# Side-chain swaps in a minibinder against a STAS domain protein

The target was a STAS domain-containing protein from Desulfobacterales, and the starting design was a helical minibinder of 81 residues.

Target sequence: MNIREIDSGLILTLPPECTIAKAEADTDRIRAMISGDIKQIELRTEAVKEMDTAYLQMLLSLKTTAERKGIPFPVSGVSAEIKRVCELYGVEIQCKEMNNVKNNHDR

Starting design: GFKELIIKLERVWLQNESNIEIAAEASLEVIKELKKVAKTKKQKEIINKLEEEAEEALAKGEHPFGPGKNFFKLVEELKAQ

Structure prediction before any mutation:
């Protein structure tokens, strides 16, 4: 996971392959940063092509932590894989699309 | 079937993060069904370890994800069988 800290927020950009080995390392990195005074956590998911359940569990735990701390947790760039795993397991990571741009409302 | 029971096992924990007792008890029931349909010695070994992790989660009231926990790692191993 790429983690970028700006002023009072975190931008978390998920990798194409979200696996259990990465979940453990990413949890430690995020836990260390979230102990500070963070005002927002933005999750960017557009690149995700594969996600196992350990990584999904890590994201759900992060969402719960953010909710308990009153930290906004916006999610952007929902990939087809994110939709698939959320539907398969009946969970949500707050998949909200940005401004709806209709491709070719054609014609 | 065996793959569907693994998905049920995963859903139990993913959907019940805050309700450890409910999730652990439900997962132990799914594990009982997995034991009935396991075919190989390796599958049975992994399922027994999953049972141990779920029993510990129930006893301690702790989610089986995190440092020193192997539950989700064992689930991935089971899927690879």
């Amino acid at each position: 996971m790429n983690i970028r800290e700006i002023d009072s927020g975190l931008i978390l950009t998920l990798p194409p392959e979200c696996t259990i080995a990465k979940a453990e390392a990413d949890t430690d990195r995020i836990r260390a940063m979230i102990s500070g005074d963070i005002k927002q956590i933005e999750l960017r998911t557009e690149a995700v092509k594969e996600m196992d359940t350990a990584y999904l569990q890590m994201l759900l735990s992060l969402k719960t932590t953010a909710e308990r701390k009153g930290i906004p947790f916006p999610v952007s760039g929902v990939s087809a894989e994110i939709k698939r795993v959320c539907e398969l397991y009946g969970v949500e990571i707050q998949c909200k699309e940005m401004n709806n741009v209709k491709n070719n409302h054609d014609r | 079937g065996f793959k569907e029971l693994i998905i049920k096992l995963e859903r139990v924990w993913l959907q019940n993060e805050s309700n450890i007792e409910i999730a652990a008890e439900a997962s132990l029931e799914v594990i009982k069904e997995l034991k009935k349909v396991a075919k190989t010695k390796k599958q049975k070994e992994i399922i027994n370890k999953l049972e141990e992790e779920a029993e510990e989660a129930l006893a301690k009231g702790e989610h089986p994800f995190g440092p020193g926990k192997n539950f989700f790692k064992l689930v991935e191993e089971l899927k690879a069988q």

All structures and effects described here are model predictions that have not been checked by experiment.

The binder lay against a mostly helical surface. In its first helix, Ile7, Glu10, Arg11, Leu14 and Gln15 gathered around target Tyr89, with Leu14 also reaching Thr53, Leu56, Gln57 and Leu60. Its loops brought Glu17 to target Ser61 and Thr64, His63 to Gln57, and Phe65 to Ala54, Gln57 and Met58. From its fourth helix, Phe72 rested on target Thr53, Ala54 and Gln57, Lys73 on Ile20, and Glu76 on Asp52.

Each mutant was made from, and compared with, the best design so far, called the template. All swaps were in the binder.

## E10L and R11M

Together, E10L and R11M sharply decreased predicted affinity. In the first helix, Glu10 had hydrogen-bonded to target Thr53 and Tyr89, while Arg11 leaned on Tyr89. Leucine cannot make those side-chain bonds, and methionine lacks arginine's charged tip. The mutant could not be placed reliably on the target, and either swap could have been responsible.

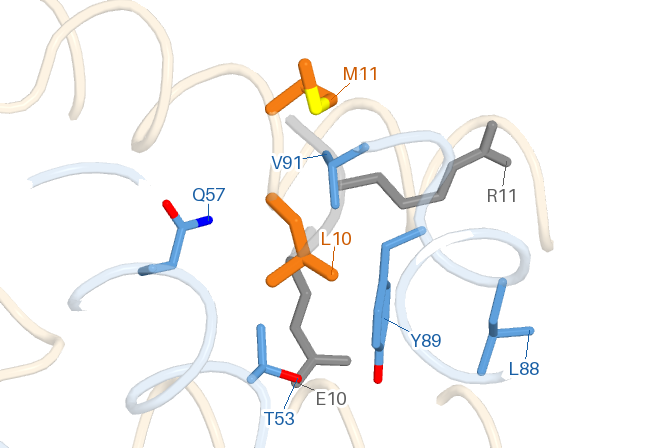
E10L and R11M near target Thr53 and Tyr89, with old side chains in gray, new ones in orange and target residues in blue. Only one of the repeated predictions is pictured each time, with dashes for its possible hydrogen bonds; the discussion ignores those that don't recur across predictions.

## L14T and F72N

The pair L14T and F72N was predicted to be very harmful. Leu14 and Phe72, on the first and fourth helices, had covered neighboring patches that shared target Thr53 and Gln57. Both replacements were smaller and more polar, so lost hydrophobic packing plausibly explained why no dependable binding mode emerged.

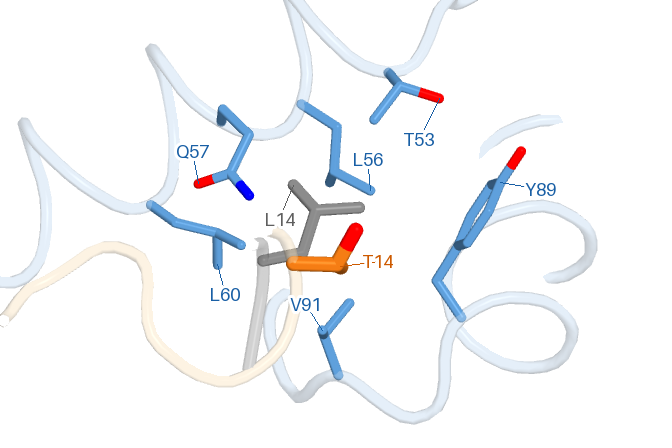
L14T beside target Thr53, Leu56, Gln57, Leu60 and Tyr89.

## I7F

With I7F, predicted affinity decreased. Ile7, in the first helix, had rested against target Tyr89. An aromatic ring could in principle suit such a neighbor, but the mutant's position was too uncertain to show what Phe7 did, leaving the decline unexplained.

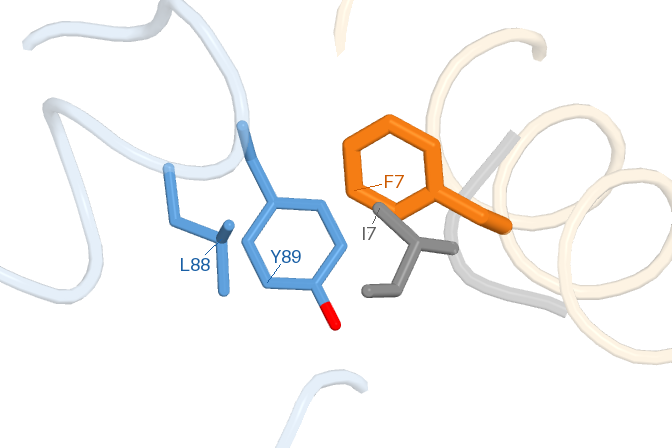
I7F next to target Leu88 and Tyr89.

## L14F and E17R

Combining L14F with E17R caused a large drop in predicted affinity. Phenylalanine added bulk where Leu14 had fitted among target Leu56, Leu60 and Tyr89. In the following loop, arginine reversed the charge of Glu17, which had hydrogen-bonded to target Ser61 and Thr64. Crowding or lost bonds might have accounted for the failure to dock convincingly.

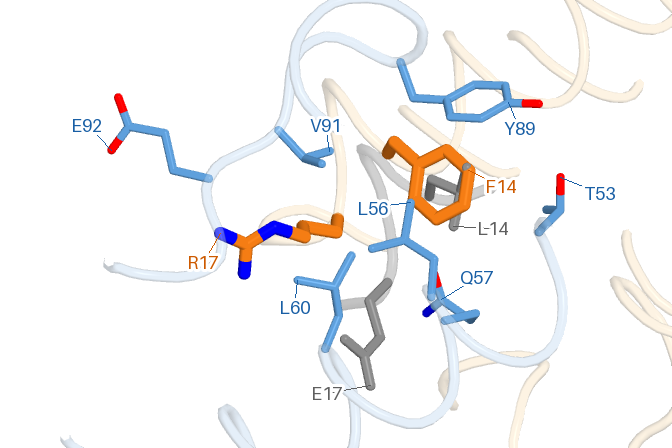
L14F and E17R with target Leu56, Gln57, Leu60 and Tyr89.

## E76M

E76M increased predicted affinity. Glu76, in the fourth helix, had held its negative charge close to target Asp52, whereas Met76 packed against target Ile20. The swap probably helped by exchanging repulsion for a hydrophobic contact. Elsewhere, binder Glu17 gained contact with target Leu60, and Ile7 loosened from Tyr89. This mutant became the template.

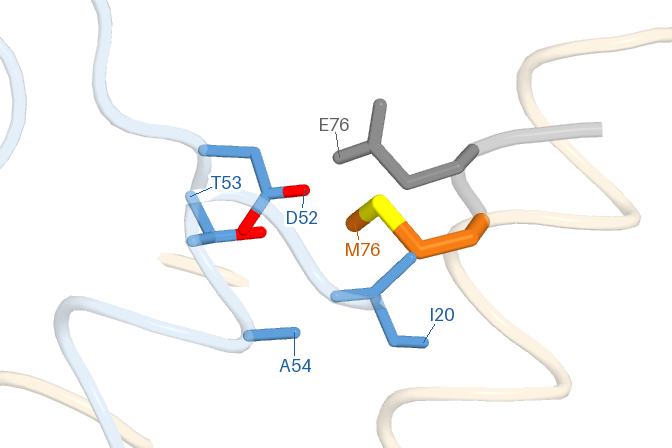
E76M near target Ile20 and Asp52.

## L14Y and P64S

L14Y with P64S was predicted to be strongly harmful, and no clear binding arrangement remained. Tyrosine brought a large ring and a hydroxyl into the mostly nonpolar site of Leu14. Pro64 had no steady target contact, although replacing it could have loosened the loop carrying Phe65. Their effects could not be separated here.

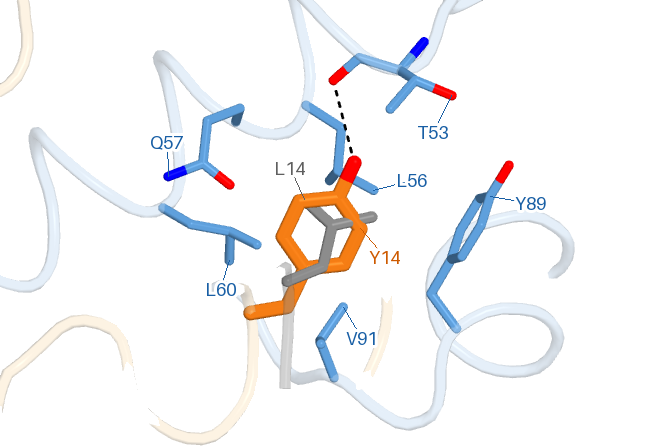
L14Y among target Thr53, Leu56, Leu60 and Tyr89.

## L14M and K73Q

Predicted affinity fell steeply with L14M and K73Q. Methionine kept position 14 hydrophobic but gave up leucine's branched shape. Lys73, which in this template touched target Ile20 and formed a salt bridge with Glu24, lost its charge. With the mutant's placement unresolved, neither change could be singled out.

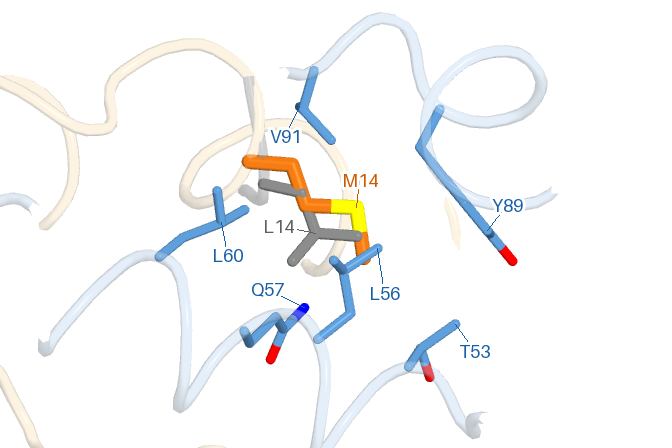
L14M with target Leu56, Gln57, Leu60 and Tyr89.

## L14Y

On its own, L14Y greatly decreased predicted affinity and left the docking uncertain, so P64S had not been needed for the earlier loss. Every replacement of Leu14 had now fared badly, although only tyrosine was tested alone. The patch between target Leu56, Leu60 and Tyr89 seemed to favor leucine's particular size and shape.

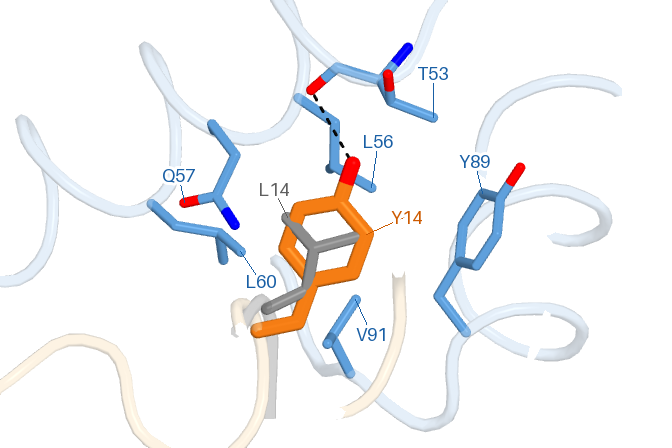
The single swap L14Y beside target Leu56, Leu60 and Tyr89.

## R11V

R11V was predicted to be very harmful. In the template, Arg11 lay along target Tyr89 and hydrogen-bonded to the backbone of Leu88. Valine is short and has no side-chain donor, and the mutant found no reliable seat. Like the earlier mutant containing methionine here, it suggested a need for both reach and a polar tip.

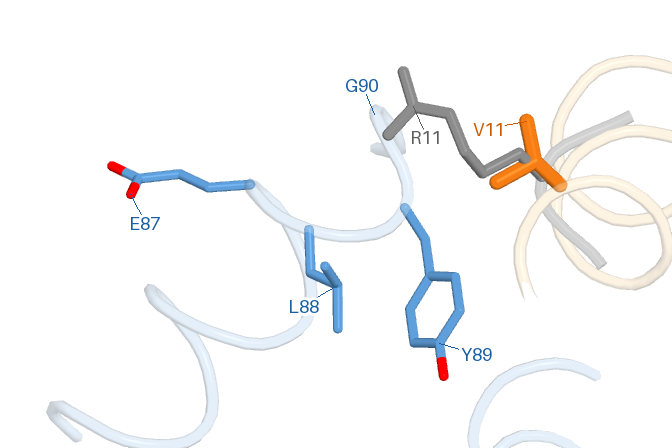
R11V near target Leu88 and Tyr89.

## E10G

A large decrease in predicted affinity followed E10G. Glycine removed the side chain that had packed against and hydrogen-bonded to target Thr53 and Tyr89, and it also tends to destabilize helices. The complex became ill-defined, as it had in the mutant containing Leu10. The missing hydrogen bonds offered an explanation common to both.

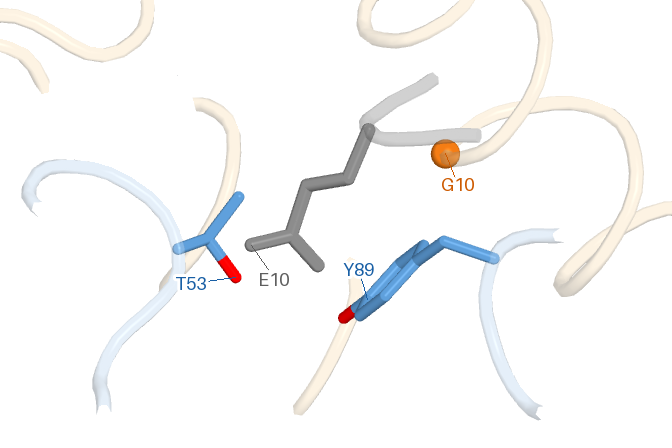
E10G beside target Thr53 and Tyr89.

## E4K and I7F

E4K together with I7F greatly increased predicted affinity. Ile7 had only grazed target Tyr89 in this template, whereas the larger Phe7 packed against both Leu88 and Tyr89. Position 4, in the same helix, had no steady target contact before or after. Binder Glu17 gained packing and a hydrogen bond with target Gln57 while releasing Thr64, the backbone of Ser18 bonded to target Arg68, and His63 lost its bond to Gln57.

Better coverage of the hydrophobic patch was a plausible reason for the gain. Yet I7F alone had been predicted to harm the starting design, so its value may have depended on Lys4, Met76 or both. Both swaps passed into the new template.

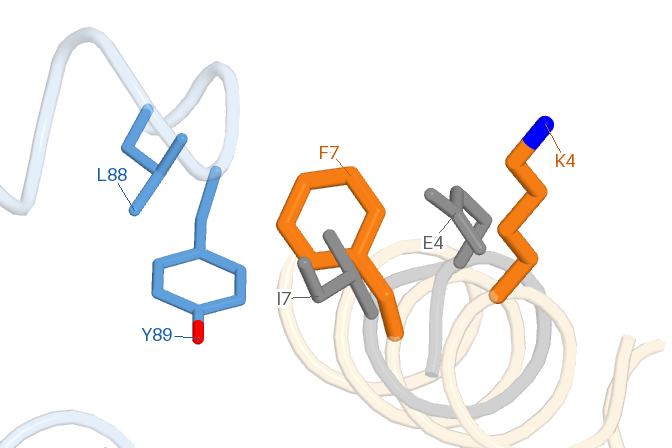
I7F and E4K, with target Leu88 and Tyr89.

## K73E

K73E was predicted to be harmless, with essentially no change. Glu73 kept the contact with target Ile20 but placed a like charge near Glu24, the former salt-bridge partner of Lys73. Binder Lys69 gained contact with Glu24 and may have compensated. The bridge appeared dispensable, but with nothing gained, the template kept Lys73.

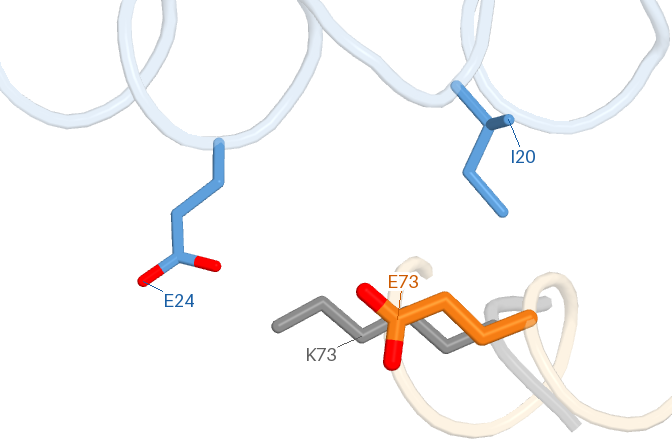
K73E beside target Ile20 and Glu24.

## W13M

Predicted affinity decreased sharply with W13M. Both tryptophan and methionine at this first-helix position merely brushed target Gln57, so direct contact did not explain the loss. However, binder Phe65 left target Thr27 and Ile30, which it touched in this template, for Gln57, and Glu17 switched its hydrogen bond from Gln57 to Thr64. The large Trp13 ring may have helped hold these loops in position.

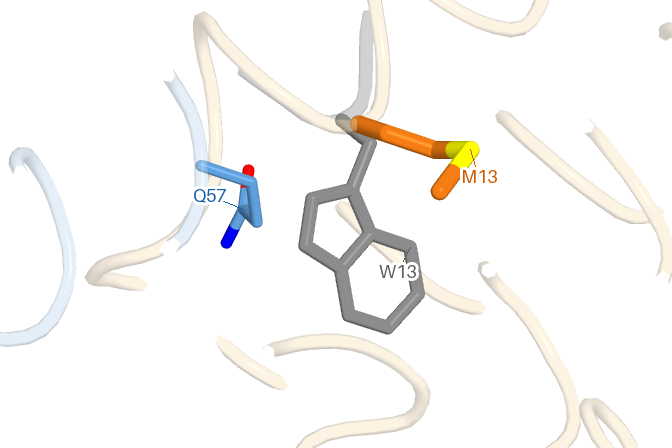
W13M near target Gln57.

## H63Q and F65I

The loop swaps H63Q and F65I were predicted to be highly harmful. His63 no longer had a steady target contact, but Phe65 nestled among target Thr27, Ile30, Arg31, Ser61 and Leu62, with its backbone bonded to Arg31 and Ser61. The smaller isoleucine may have filled this site poorly, although the mutant's uncertain placement and the second swap left that unproven.

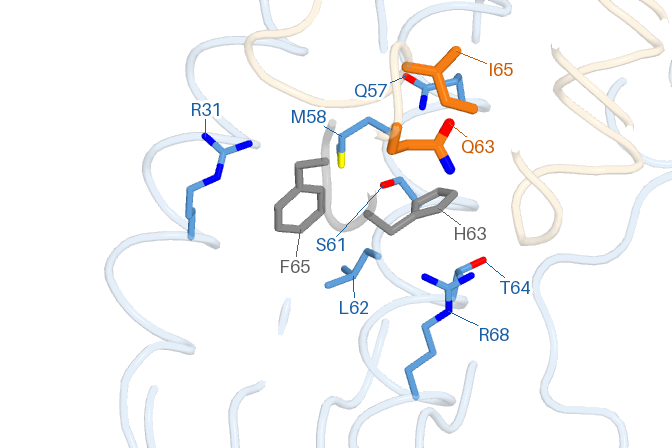
F65I and H63Q, laid onto the template's pose, near target Arg31, Met58, Ser61 and Leu62.

## H63W and K79Q

H63W combined with K79Q markedly decreased predicted affinity. Neither histidine nor tryptophan at loop position 63 held a steady target contact. Lys79, in the fourth helix, had only skimmed target Thr53 and Tyr89, and Gln79 made no lasting contact. Such small interface changes did not explain so large a loss.

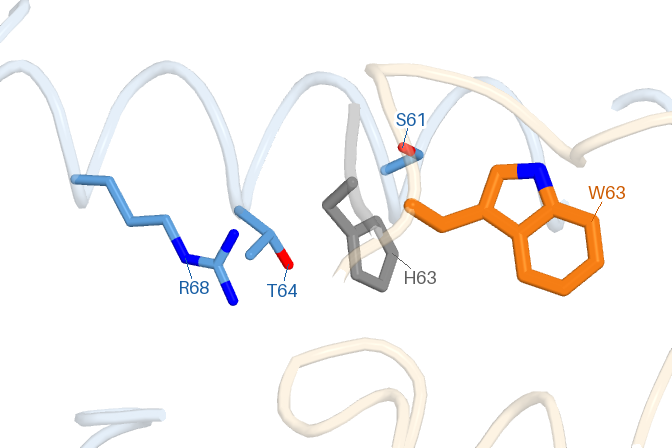
H63W near target Ser61, Thr64 and Arg68.

## S18E and F65I

Pairing S18E with F65I was also predicted to be very harmful, and no trustworthy complex emerged. Loop residue Ser18 had bonded to target Arg68 through its backbone, which glutamate could in principle also do. Both mutants lacking the Phe65 ring had fared badly, pointing toward that ring, although F65I was never tested alone.

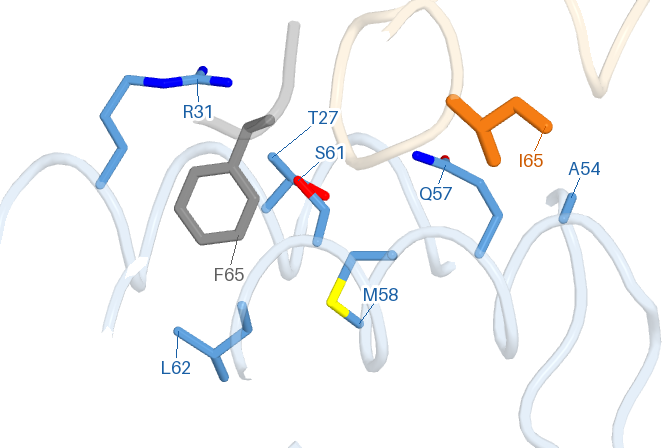
F65I, laid onto the template's pose, among target Thr27, Arg31, Ser61 and Leu62.

## R11V and F72I

With R11V and F72I, predicted affinity again decreased greatly. Val11 lost the hydrogen bond to the backbone of target Leu88 and scarcely reached Tyr89, while Ile72 kept the contacts of Phe72 with target Thr53, Ala54 and Gln57. Binder Leu14 also lost target Leu56, and Glu17 lost Gln57. R11V alone had been very harmful in an earlier template's prediction, making it the likelier cause.

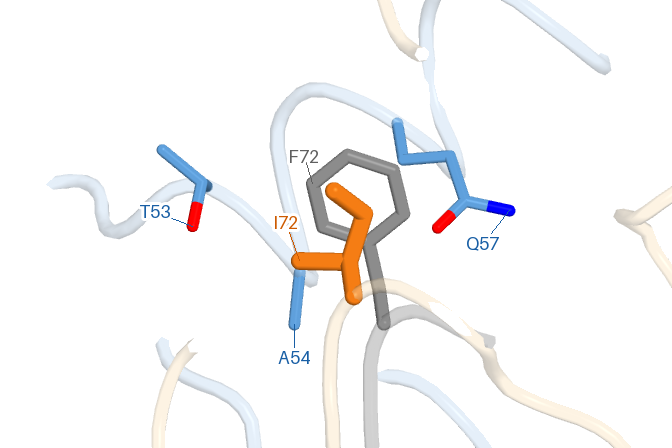
F72I against target Thr53, Ala54 and Gln57.

## K69L

K69L produced a large increase in predicted affinity. Lys69, in the fourth helix, had placed its positive charge near target Arg31. Leu69 instead packed against target Ala23, Glu24 and Thr27 while retaining the backbone hydrogen bond to Gln57. In the adjoining loop, Phe65 reached target Ile34 but lost its backbone bond to Ser61, and the Gly66 backbone bonded to Arg31. As with E76M, replacing repulsion with nonpolar packing probably explained the gain, and the swap was kept.

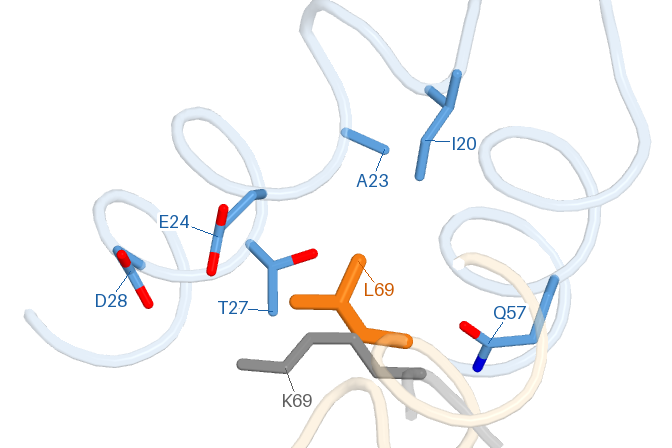
K69L beside target Ala23, Glu24 and Thr27.

## The resulting design

The best design carried E4K, I7F, K69L and E76M. Its predicted affinity was far higher than that of the starting design, and its interface was modelled with confidence.

Final design: GFKKLIFKLERVWLQNESNIEIAAEASLEVIKELKKVAKTKKQKEIINKLEEEAEEALAKGEHPFGPGLNFFKLVMELKAQ

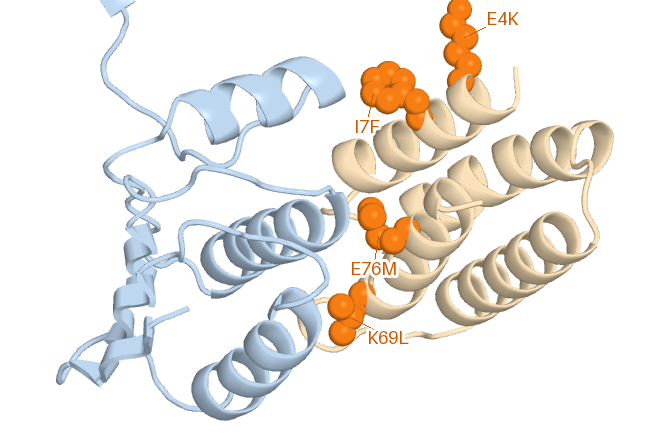
The final complex, with the target in pale blue, the binder in pale orange and side chains that differ from the start as orange spheres.

## What the predictions favored

Around target Tyr89, the predictions favored a closely fitted first helix: glutamate at binder position 10 to hydrogen-bond with Thr53 and Tyr89, arginine at 11 for its reach and polar tip, and leucine at 14 against Leu56 and Leu60. Phenylalanine at 7 covered Leu88 and Tyr89, but was favored only alongside Lys4 and Met76.

Across the rest of the site, they favored hydrophobic side chains: leucine at 69 against target Ala23, Glu24 and Thr27, and methionine at 76 against Ile20. Phe65, among target Ile30, Ile34 and Leu62, and Phe72, over Thr53 and Ala54, also appeared worth keeping, although they were changed only in double mutants.

The changes to avoid were shortening residue 10 or 11, reshaping Leu14, and replacing Trp13 with methionine, despite its slight target contact. Like charges near target Arg31 and Asp52 were also disfavored, whereas position 73 tolerated either charge beside Glu24.